# A nanobody for a peptidylprolyl isomerase from Dikarya

The target is a peptidylprolyl isomerase from Dikarya, and the binder is a nanobody; residues are numbered in sequence along each chain.

Target sequence: MRFTSLLCGVIGATVVFAKLNPEDLLDVGEVGIEITKQIPIDECKIKASNGDTVVVHYTGKLEESDEVFDSSYEREKPLTFQLGVGQVIRGWDLGLLGMCVGEERTLTIPSGYGYGTRGIPGLIPGDATLVFDVKLINAVNKN

Starting nanobody: EVQLVESGGGLVQAGGSLRLSCVASGINSDDSPYAWYRQPPGNERDWVATILLFRDIMADSVKGRFTVSRDNAKNTLYLQMNSLEPEDTATYYCWDYYREIWGQGTLVTVSS

This is the structural model for those sequences.
């Protein structure tokens, strides 16, 4: 990376720094997104948008222990849901936006964008950071 | 104005059944994971069940006797309690994960 970091420049929106409150920064910008399989722009026919019905395969694990807590592959059935409406954790509603069909991402989701301090007893401990590998199988745009 | 209101509690004899409801009001099109908790007299609030999009998770102490369900058209969650035991006596609460709010609770008393 050259100089500056575009970080400084791009985050010039951050210069506006409506996010001087650290808690706001954690709430808005802490979902880590890594594209692990990119779809070429000329092959990206459908991108996931808010309101879409999406179909995904995924594997979810606890960051700290690397323990897998759920996988649609183990059930041999992808998960279908409406994006952007709270049917899934906030980290998914944010982290899946703009995925091309066929794209794969790894999402690193702090607990505030996941299941919070309570977690899901028996499955996910409180304050857990979650790591999901997600593949977008299909999307049906609502608009 | 968003709130959870539990209902359906009451006095029931051991071996009986009750169905609790949790109505989420002030919510238009949002969904959330929900949980049921219970607080026995003089004790801390214990987890009973969680309702997720992809499955329901039950505490070991109620597995096989209690089930959960959601009716999204009515913004209502249910806890079906069968084969009730005196140890199930508690105030039952629902919990909205995204909004981090509790309901007011509904009392279940199981007599022998």
């Amino acid at each position: 990376m050259r100089f500056t970091s575009l970080l400084c420049g791009v985050i010039g929106a951050t210069v506006v720094f409506a996010k001087l409150n650290p808690e706001d920064l954690l709430d808005v910008g802490e979902v880590g997104i890594e594209i692990t399989k990119q779809i070429p722009i000329d092959e990206c026919k459908i991108k996931a948008s808010n309101g879409d019905t999406v179909v995904v395969h995924y594997t979810g694990k606890l960051e700290e222990s690397d323990e897998v807590f759920d996988s649609s592959y183990e059930r041999e059935k992808p998960l279908t849901f409406q994006l952007g409406v709270g049917q899934v954790i906030r980290g998914w509603d944010l982290g899946l936006l703009g995925m091309c069909v066929g794209e794969e991402r790894t999402l690193t989701i702090p607990s505030g964008y996941g299941y919070g301090t309570r977690g899901i007893p028996g499955l996910i401990p409180g304050d857990a950071t979650l790591v999901f590998d997600v593949k977008l199988i299909n999307a049906v745009n609502k608009n | 104005e968003v709130q959870l209101v539990e209902s359906g509690g009451g006095l029931v004899q051991a071996g009986g059944s009750l169905r609790l409801s949790c109505v989420a009001s002030g919510i238009n099109s949002d969904d959330s994971p929900y949980a049921w908790y219970r607080q026995p007299p003089g004790n801390e609030r214990d987890w009973v069940a969680t309702i997720l999009l992809f499955r329901d998770i039950m505490a070991d102490s109620v597995k096989g006797r209690f089930t959960v369900s959601r009716d999204n058209a009515k913004n209502t969650l249910y806890l079906q309690m069968n084969s009730l035991e005196p140890e199930d006596t508690a105030t039952y609460y629902c919990w909205d994960y995204y909004r981090e709010i509790w309901g007011q609770g509904t009392l279940v008393t199981v007599s022998s």

Both the structures and the verdicts on binding here are computed, taken from predicted complexes and how well their interfaces score, and none has been measured.

1. What happens when two CDR2 residues change together, T to K at position 50 and F to A at position 54? In the starting nanobody, the first working design, T50 packs against the target's I120 and F54 against its D70. The mutant ranks far worse, and the working design stays as it is. The model no longer settles on a reliable placement for the binder, so no new contacts can be read. One possible reason is that alanine gives up most of the bulk of phenylalanine, but the lysine arrives at the same time and the two effects cannot be separated.

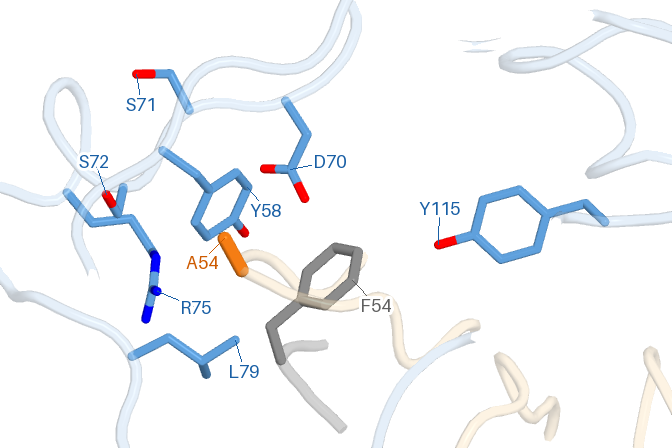
Close-up of T to K at position 50 and F to A at position 54, centred on the latter, with the old side chain gray, the new one orange and target residues including D70, R75 and L79 blue. Only one of the repeated predictions is pictured each time, with dashes for its possible hydrogen bonds; the text goes by what most predictions agree on, which may be fewer bonds.

2. Does the CDR3 tryptophan at position 95 need to be aromatic, or can W to D stand in for it? W95 lies against the target's R118. The mutant ranks about level with the working design, which is kept. D95 forms a salt bridge with R118 in place of the packing. An acid next to a basic residue is a sensible pairing, and it probably offsets the loss of the large ring without adding anything beyond it.

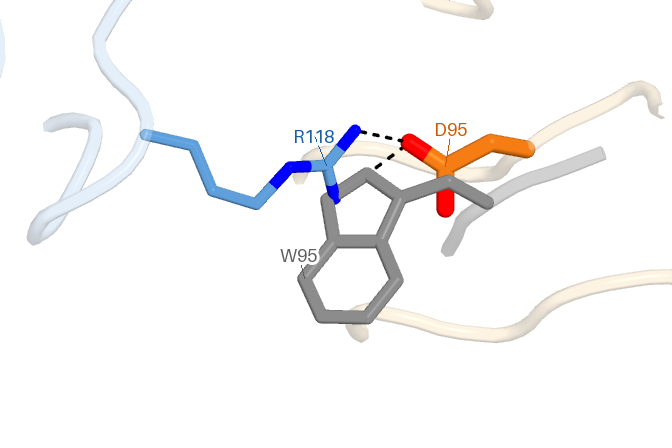
Close-up of W to D at position 95, with the target's R118.

3. How much do two neighbouring CDR3 tyrosines matter, if Y to F at position 97 is joined by Y to E at position 98? Y97 packs on the target's Y115 and hydrogen-bonds to the backbone of G119, while Y98 packs on G86, V88 and I89. The modelled interface deteriorates, and the working design is unchanged. The predicted pose is too uncertain to give contacts for either new residue. A charged glutamate is likely a poor match for V88 and I89, though the phenylalanine, which lacks tyrosine's hydroxyl, may share the blame.

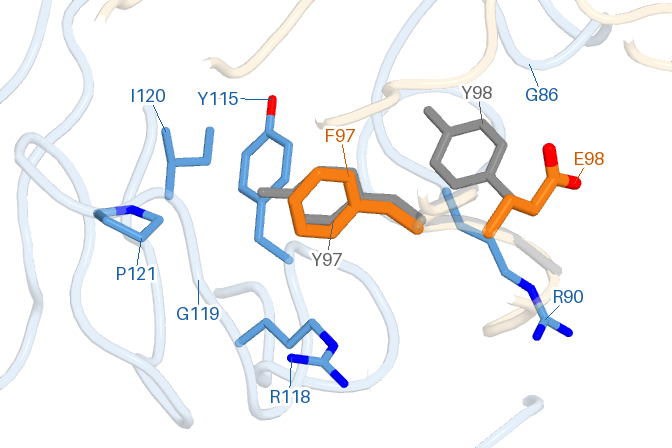
Close-up of Y to F at position 97 and Y to E at position 98, the mutant laid onto the earlier design's pose, with target residues including G86, Y115 and G119.

4. Can CDR1 do more with S to A at position 29 and D to Y at position 31? S29 has no steady contact with the target, whereas D31 hydrogen-bonds to Q87 and packs on it. This mutant ranks better and becomes the working design. Y31 now packs on the target's L79, T80, F81 and Q87 and hydrogen-bonds to the backbone of T80; A29 only grazes Q87. Elsewhere, Y97 gains packing on R118. A large aromatic ring probably suits the surface around L79 and F81 better than a small acid does, although the pair was tested together.

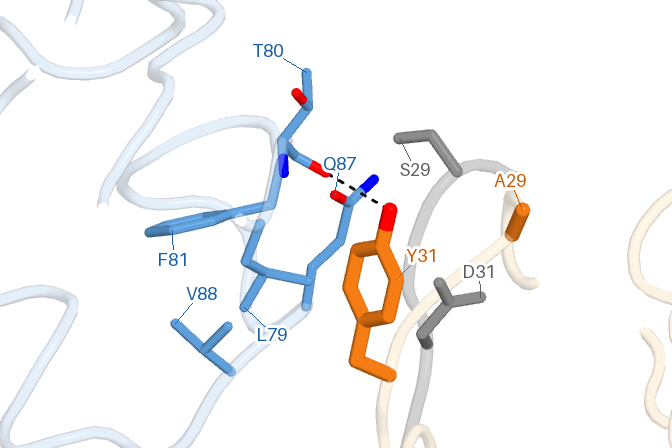
Close-up of S to A at position 29 and D to Y at position 31, the old binder laid onto the new pose, with the target's L79, T80, F81, Q87 and V88.

5. What does Y to I at position 98 do, tried on its own? In the new working design, this CDR3 tyrosine packs on the target's Q87, V88, I89 and Y115. The mutant is predicted to bind more tightly, and it is carried forward. I98 packs on G86, V88 and I89, while Y97 loses its packing on R118. The contacts are no more numerous, so they do not fully explain the gain; a compact, greasy side chain may simply be a good match for V88 and I89.

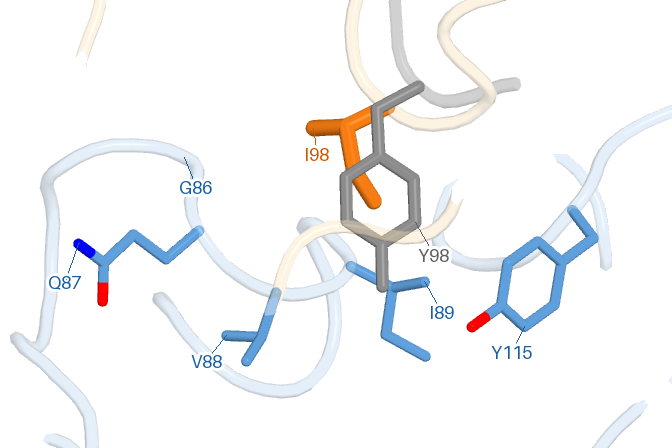
Close-up of Y to I at position 98, with the target's G86, Q87, V88, I89 and Y115.

6. Will the loops accept two prolines, S to P at position 32 in CDR1 and R to P at position 99 in CDR3? S32 hydrogen-bonds to the backbone of the target's Q87, and R99 to the backbone of G86. The mutant ranks worse, so the working design stands. Neither proline keeps a steady contact with the target. In CDR2, L52 gains packing on L123 and I57 on G122, but that does not make up the difference. Proline's side chain cannot form hydrogen bonds, and losing both of them is the likely cost.

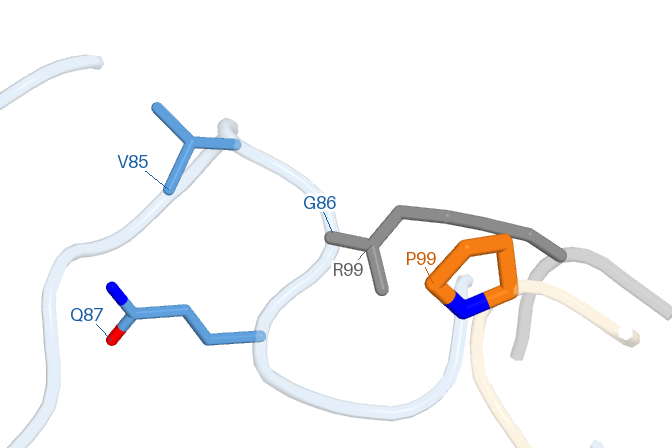
Close-up of S to P at position 32 and R to P at position 99, centred on the latter, with the target's V85, G86 and Q87.

7. What if all three CDRs change at once, with P to Y at position 33, I to L at position 57 and W to E at position 95? P33 packs on the target's Y115, I57 on L123 and W95 on R118. The mutant is predicted to bind far more weakly and is not kept. Yet Y33 hydrogen-bonds to D70 and packs on Y115 and I120, L57 packs on G122 and L123, and E95 forms a salt bridge with R118. L52 also gains L123, while Y31 loses F81. These contacts do not explain so large a fall, and no single mutation can be blamed.

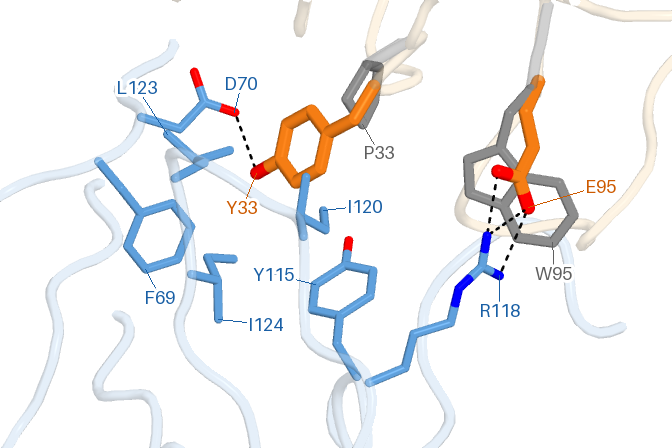
Close-up of P to Y at position 33 and W to E at position 95, the old binder laid onto the new pose, with target residues including D70, Y115, R118 and I120.

8. Can the CDR2 residue at position 57 carry a charge, in the form of I to E? I57 packs on the target's L123. With glutamate there, the modelled interface deteriorates, and the working design keeps its isoleucine. E57 makes only slight contact with P121, and Y31 again loses its packing on F81. An acid has little to gain beside a greasy leucine, which is the probable reason.

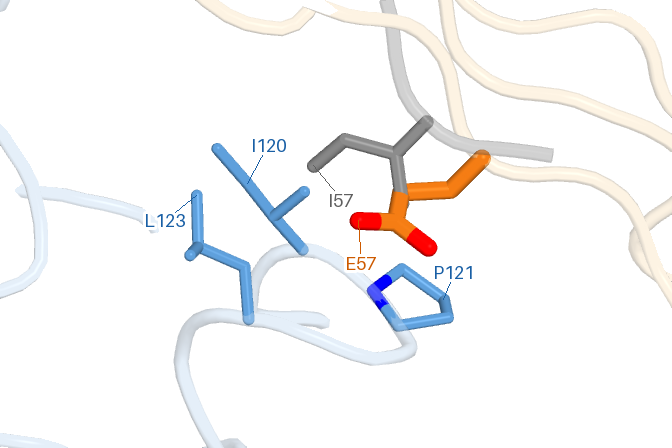
Close-up of I to E at position 57, with the target's I120, P121 and L123.

9. What follows from R to K at position 55 in CDR2 together with E to R at position 100 in CDR3? R55 lightly touches the target's F69 and L123, and E100 has no steady contact. The mutant ranks better and becomes the working design. R100 now hydrogen-bonds to the backbone of S111, G112 and G114, while K55 keeps only a light touch on L123. The framework residue Y37 gains packing on R118, and Y31 loses F81. Arginine is long and can form several hydrogen bonds at once, so the new R100 contacts are a plausible source of the gain, though the lysine came with it.

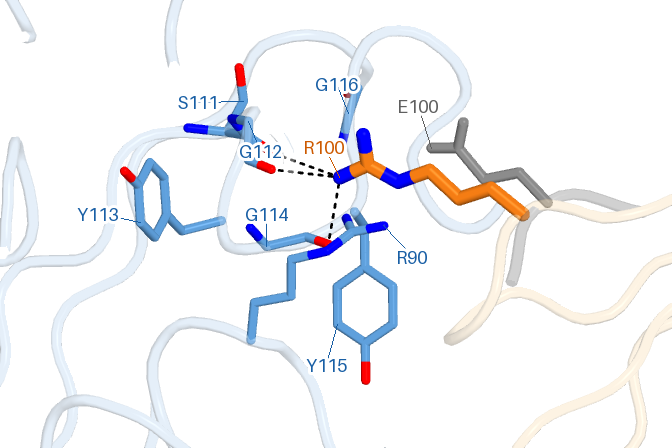
Close-up of R to K at position 55 and E to R at position 100, centred on the latter, with target residues including S111, G112 and G114.

10. How does CDR2 respond to four mutations at once: L to F at position 52, L to H at position 53, D to L at position 56 and I to L at position 57? L52 lightly touches the target's I120 and L123, L53 lightly touches R75 and L79, D56 touches nothing steadily, and I57 brushes P121 and L123. The modelled interface improves, and all four are carried forward. F52 packs on D70 and L123; H53 hydrogen-bonds to Y58, D70 and R75 and packs on R75; L57 packs on L123; L56 stays without steady contact. K55 gains a hydrogen bond to the backbone of F69 and I98 gains Y115, while F54 loses D70. Histidine is polar where its new partners are polar, which may help, but the credit cannot be divided.

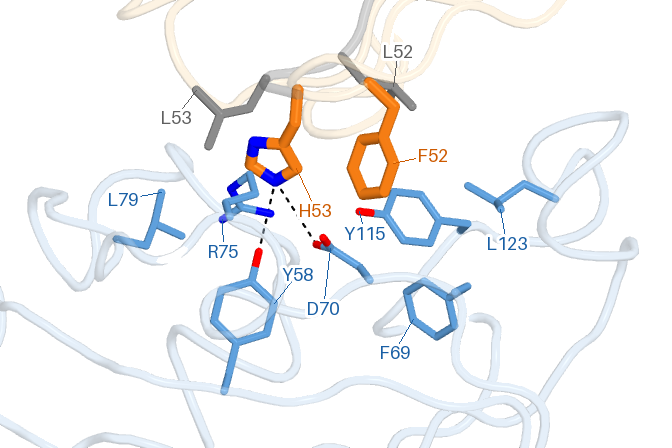
Close-up of L to F at position 52 and L to H at position 53, from the mutant that also changes positions 56 and 57, with target residues including Y58, D70, R75 and L123.

11. Would a long basic side chain serve at position 57, with L to R? L57 packs on the target's L123. The mutant ranks worse, and leucine stays in the working design. R57 actually gains contacts, with a hydrogen bond to the backbone of G122 and packing on G122 and L123. The contact list therefore does not account for the drop; placing a charge against greasy L123 may cost more than the hydrogen bond returns.

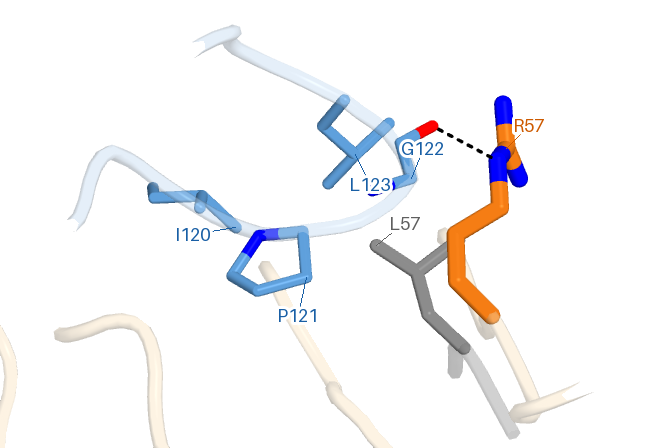
Close-up of L to R at position 57, with the target's I120, P121, G122 and L123.

12. What if an aromatic and an aliphatic residue trade character, Y to L at position 31 and I to F at position 98? Y31 packs on the target's L79 and F81, and I98 on V88, I89 and Y115. The mutant is predicted to bind more weakly, and the working design is unchanged. L31 keeps both its partners, and F98 even adds Q87. The losses fall nearby: Y97 no longer packs on P121, and R99 drops its hydrogen bond to the backbone of G86. The bulkier F98 may disturb these neighbours, but the two mutations were not tested apart.

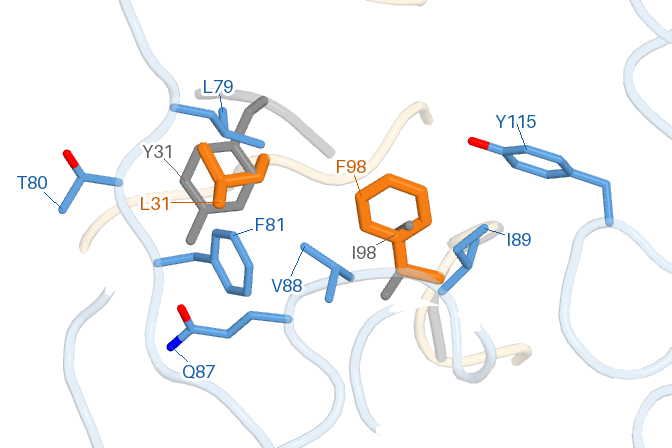
Close-up of Y to L at position 31 and I to F at position 98, the old binder laid onto the new pose, with target residues including L79, F81, V88 and I89.

13. Can CDR3 manage with smaller side chains, Y to D at position 97 and R to T at position 99? Y97 packs on the target's Y115, I120 and P121, and R99 hydrogen-bonds to the backbone of G86. The mutant ranks far worse and is dropped. D97 still packs on Y115 and I120 but not P121, and T99 has no steady contact. R100 loses its hydrogen bond to the backbone of G112, while K55 gains packing on L123. A small acid is likely a poor replacement for a ring among these residues, and the shorter T99 loses its hydrogen bond as well.

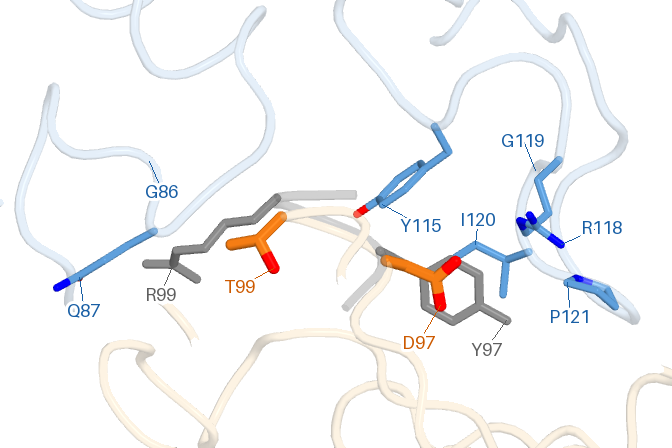
Close-up of Y to D at position 97 and R to T at position 99, with target residues including G86, Y115, I120 and P121.

14. What do I to N at position 27, S to T at position 32 and F to E at position 54 do together? I27 has no steady contact, S32 lightly touches the target's Q87, and F54 packs on R75. The mutant ranks better and becomes the working design. N27 hydrogen-bonds to Q87, and E54 packs on R75 and forms a salt bridge with it, while T32 has no steady contact. F52 gains packing on F69, and K55 on L123. Opposite charges at E54 and R75 offer a sensible reason, perhaps helped by the polar pairing of N27 with Q87.

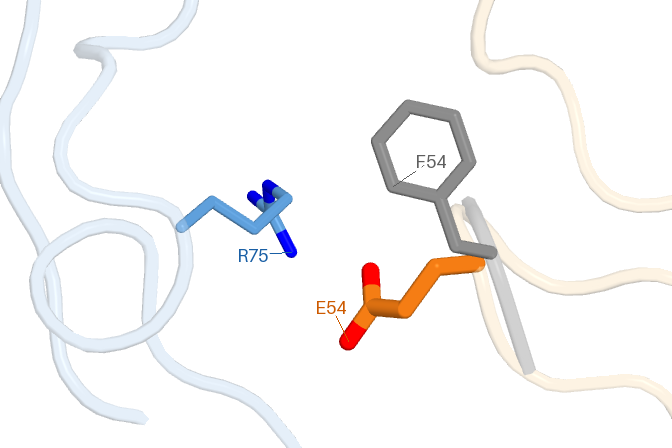
Close-up of F to E at position 54, from the mutant that also changes positions 27 and 32, with the target's R75.

15. How far can the loops be altered with L to M at position 57, Y to R at position 97, R to K at position 99 and R to Q at position 100? L57 packs on the target's L123; Y97 packs on Y115, I120 and P121; R99 hydrogen-bonds to the backbone of G86, and R100 to the backbone of S111, G112 and G114. The mutant ranks far worse, leaving the working design in place. M57 packs on G122 and L123, and R97 packs on Y115 and hydrogen-bonds to the backbone of Y115 and G119, but K99 and Q100 have no steady contact. Y31 gains a hydrogen bond to Q87 and packing on it, and P33 gains I120; Y37 loses R118, F52 loses F69 and I98 loses Y115. The loss of the hydrogen bonds from both arginines is a likely part of the cost, though four mutations are mixed here.

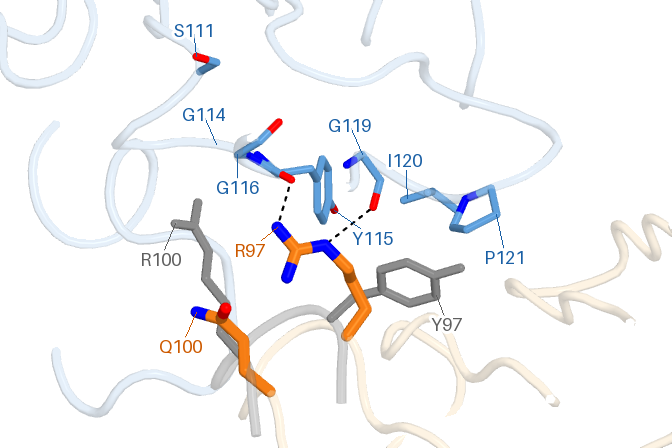
Close-up of Y to R at position 97 and R to Q at position 100, from the mutant that also changes positions 57 and 99, with target residues including S111, G114, Y115 and G119.

The best design overall is the mutant with N27, T32 and E54, built on the earlier gains, and it ranks far better than the starting nanobody.

Final nanobody: EVQLVESGGGLVQAGGSLRLSCVASGNNADYTPYAWYRQPPGNERDWVATIFHEKLLMADSVKGRFTVSRDNAKNTLYLQMNSLEPEDTATYYCWDYIRRIWGQGTLVTVSS

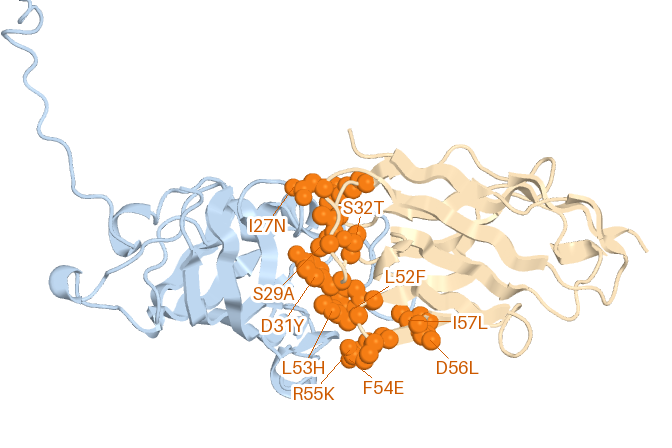
The whole final complex, with the target pale blue, the binder pale orange and the side chains that differ from the start shown as orange spheres.

What, then, does this target want from a binder? In CDR3, the predictions favor a compact aliphatic residue at position 98, facing the target's V88 and I89: isoleucine beats tyrosine when tested alone, while glutamate and phenylalanine each appear in a mutant that ranks worse. They favor keeping tyrosine at 97, against Y115, I120 and P121, since every mutant that replaces it does worse, always with other changes present. Arginine looks valuable at 99 and 100, where it hydrogen-bonds to the target's backbone at G86 and at S111, G112 and G114. Proline, threonine and lysine at 99, and glutamine at 100, all lose those bonds in mutants that rank worse.

In CDR2, position 57 calls for a greasy side chain against L123. Glutamate and arginine both fail there as single mutations, so charge is best avoided. Nearby, F52 packs among F69, D70, I120 and L123, H53 meets Y58, D70 and R75, and E54 pairs with R75; each arrived in a group that improved the ranking, so their separate worth is unproven.

In CDR1, tyrosine at 31 suits the surface of L79, F81 and V88, and asparagine at 27 can reach Q87, again with shared credit. At position 95, the target's R118 accepts either tryptophan or aspartate about equally, so this is a place with some freedom. The broader caution is that added contacts alone are a poor guide: R57 gains a hydrogen bond and still ranks worse. The predictions favor matching greasy with greasy and charge with opposite charge, and keeping the arginines that hold the target's backbone.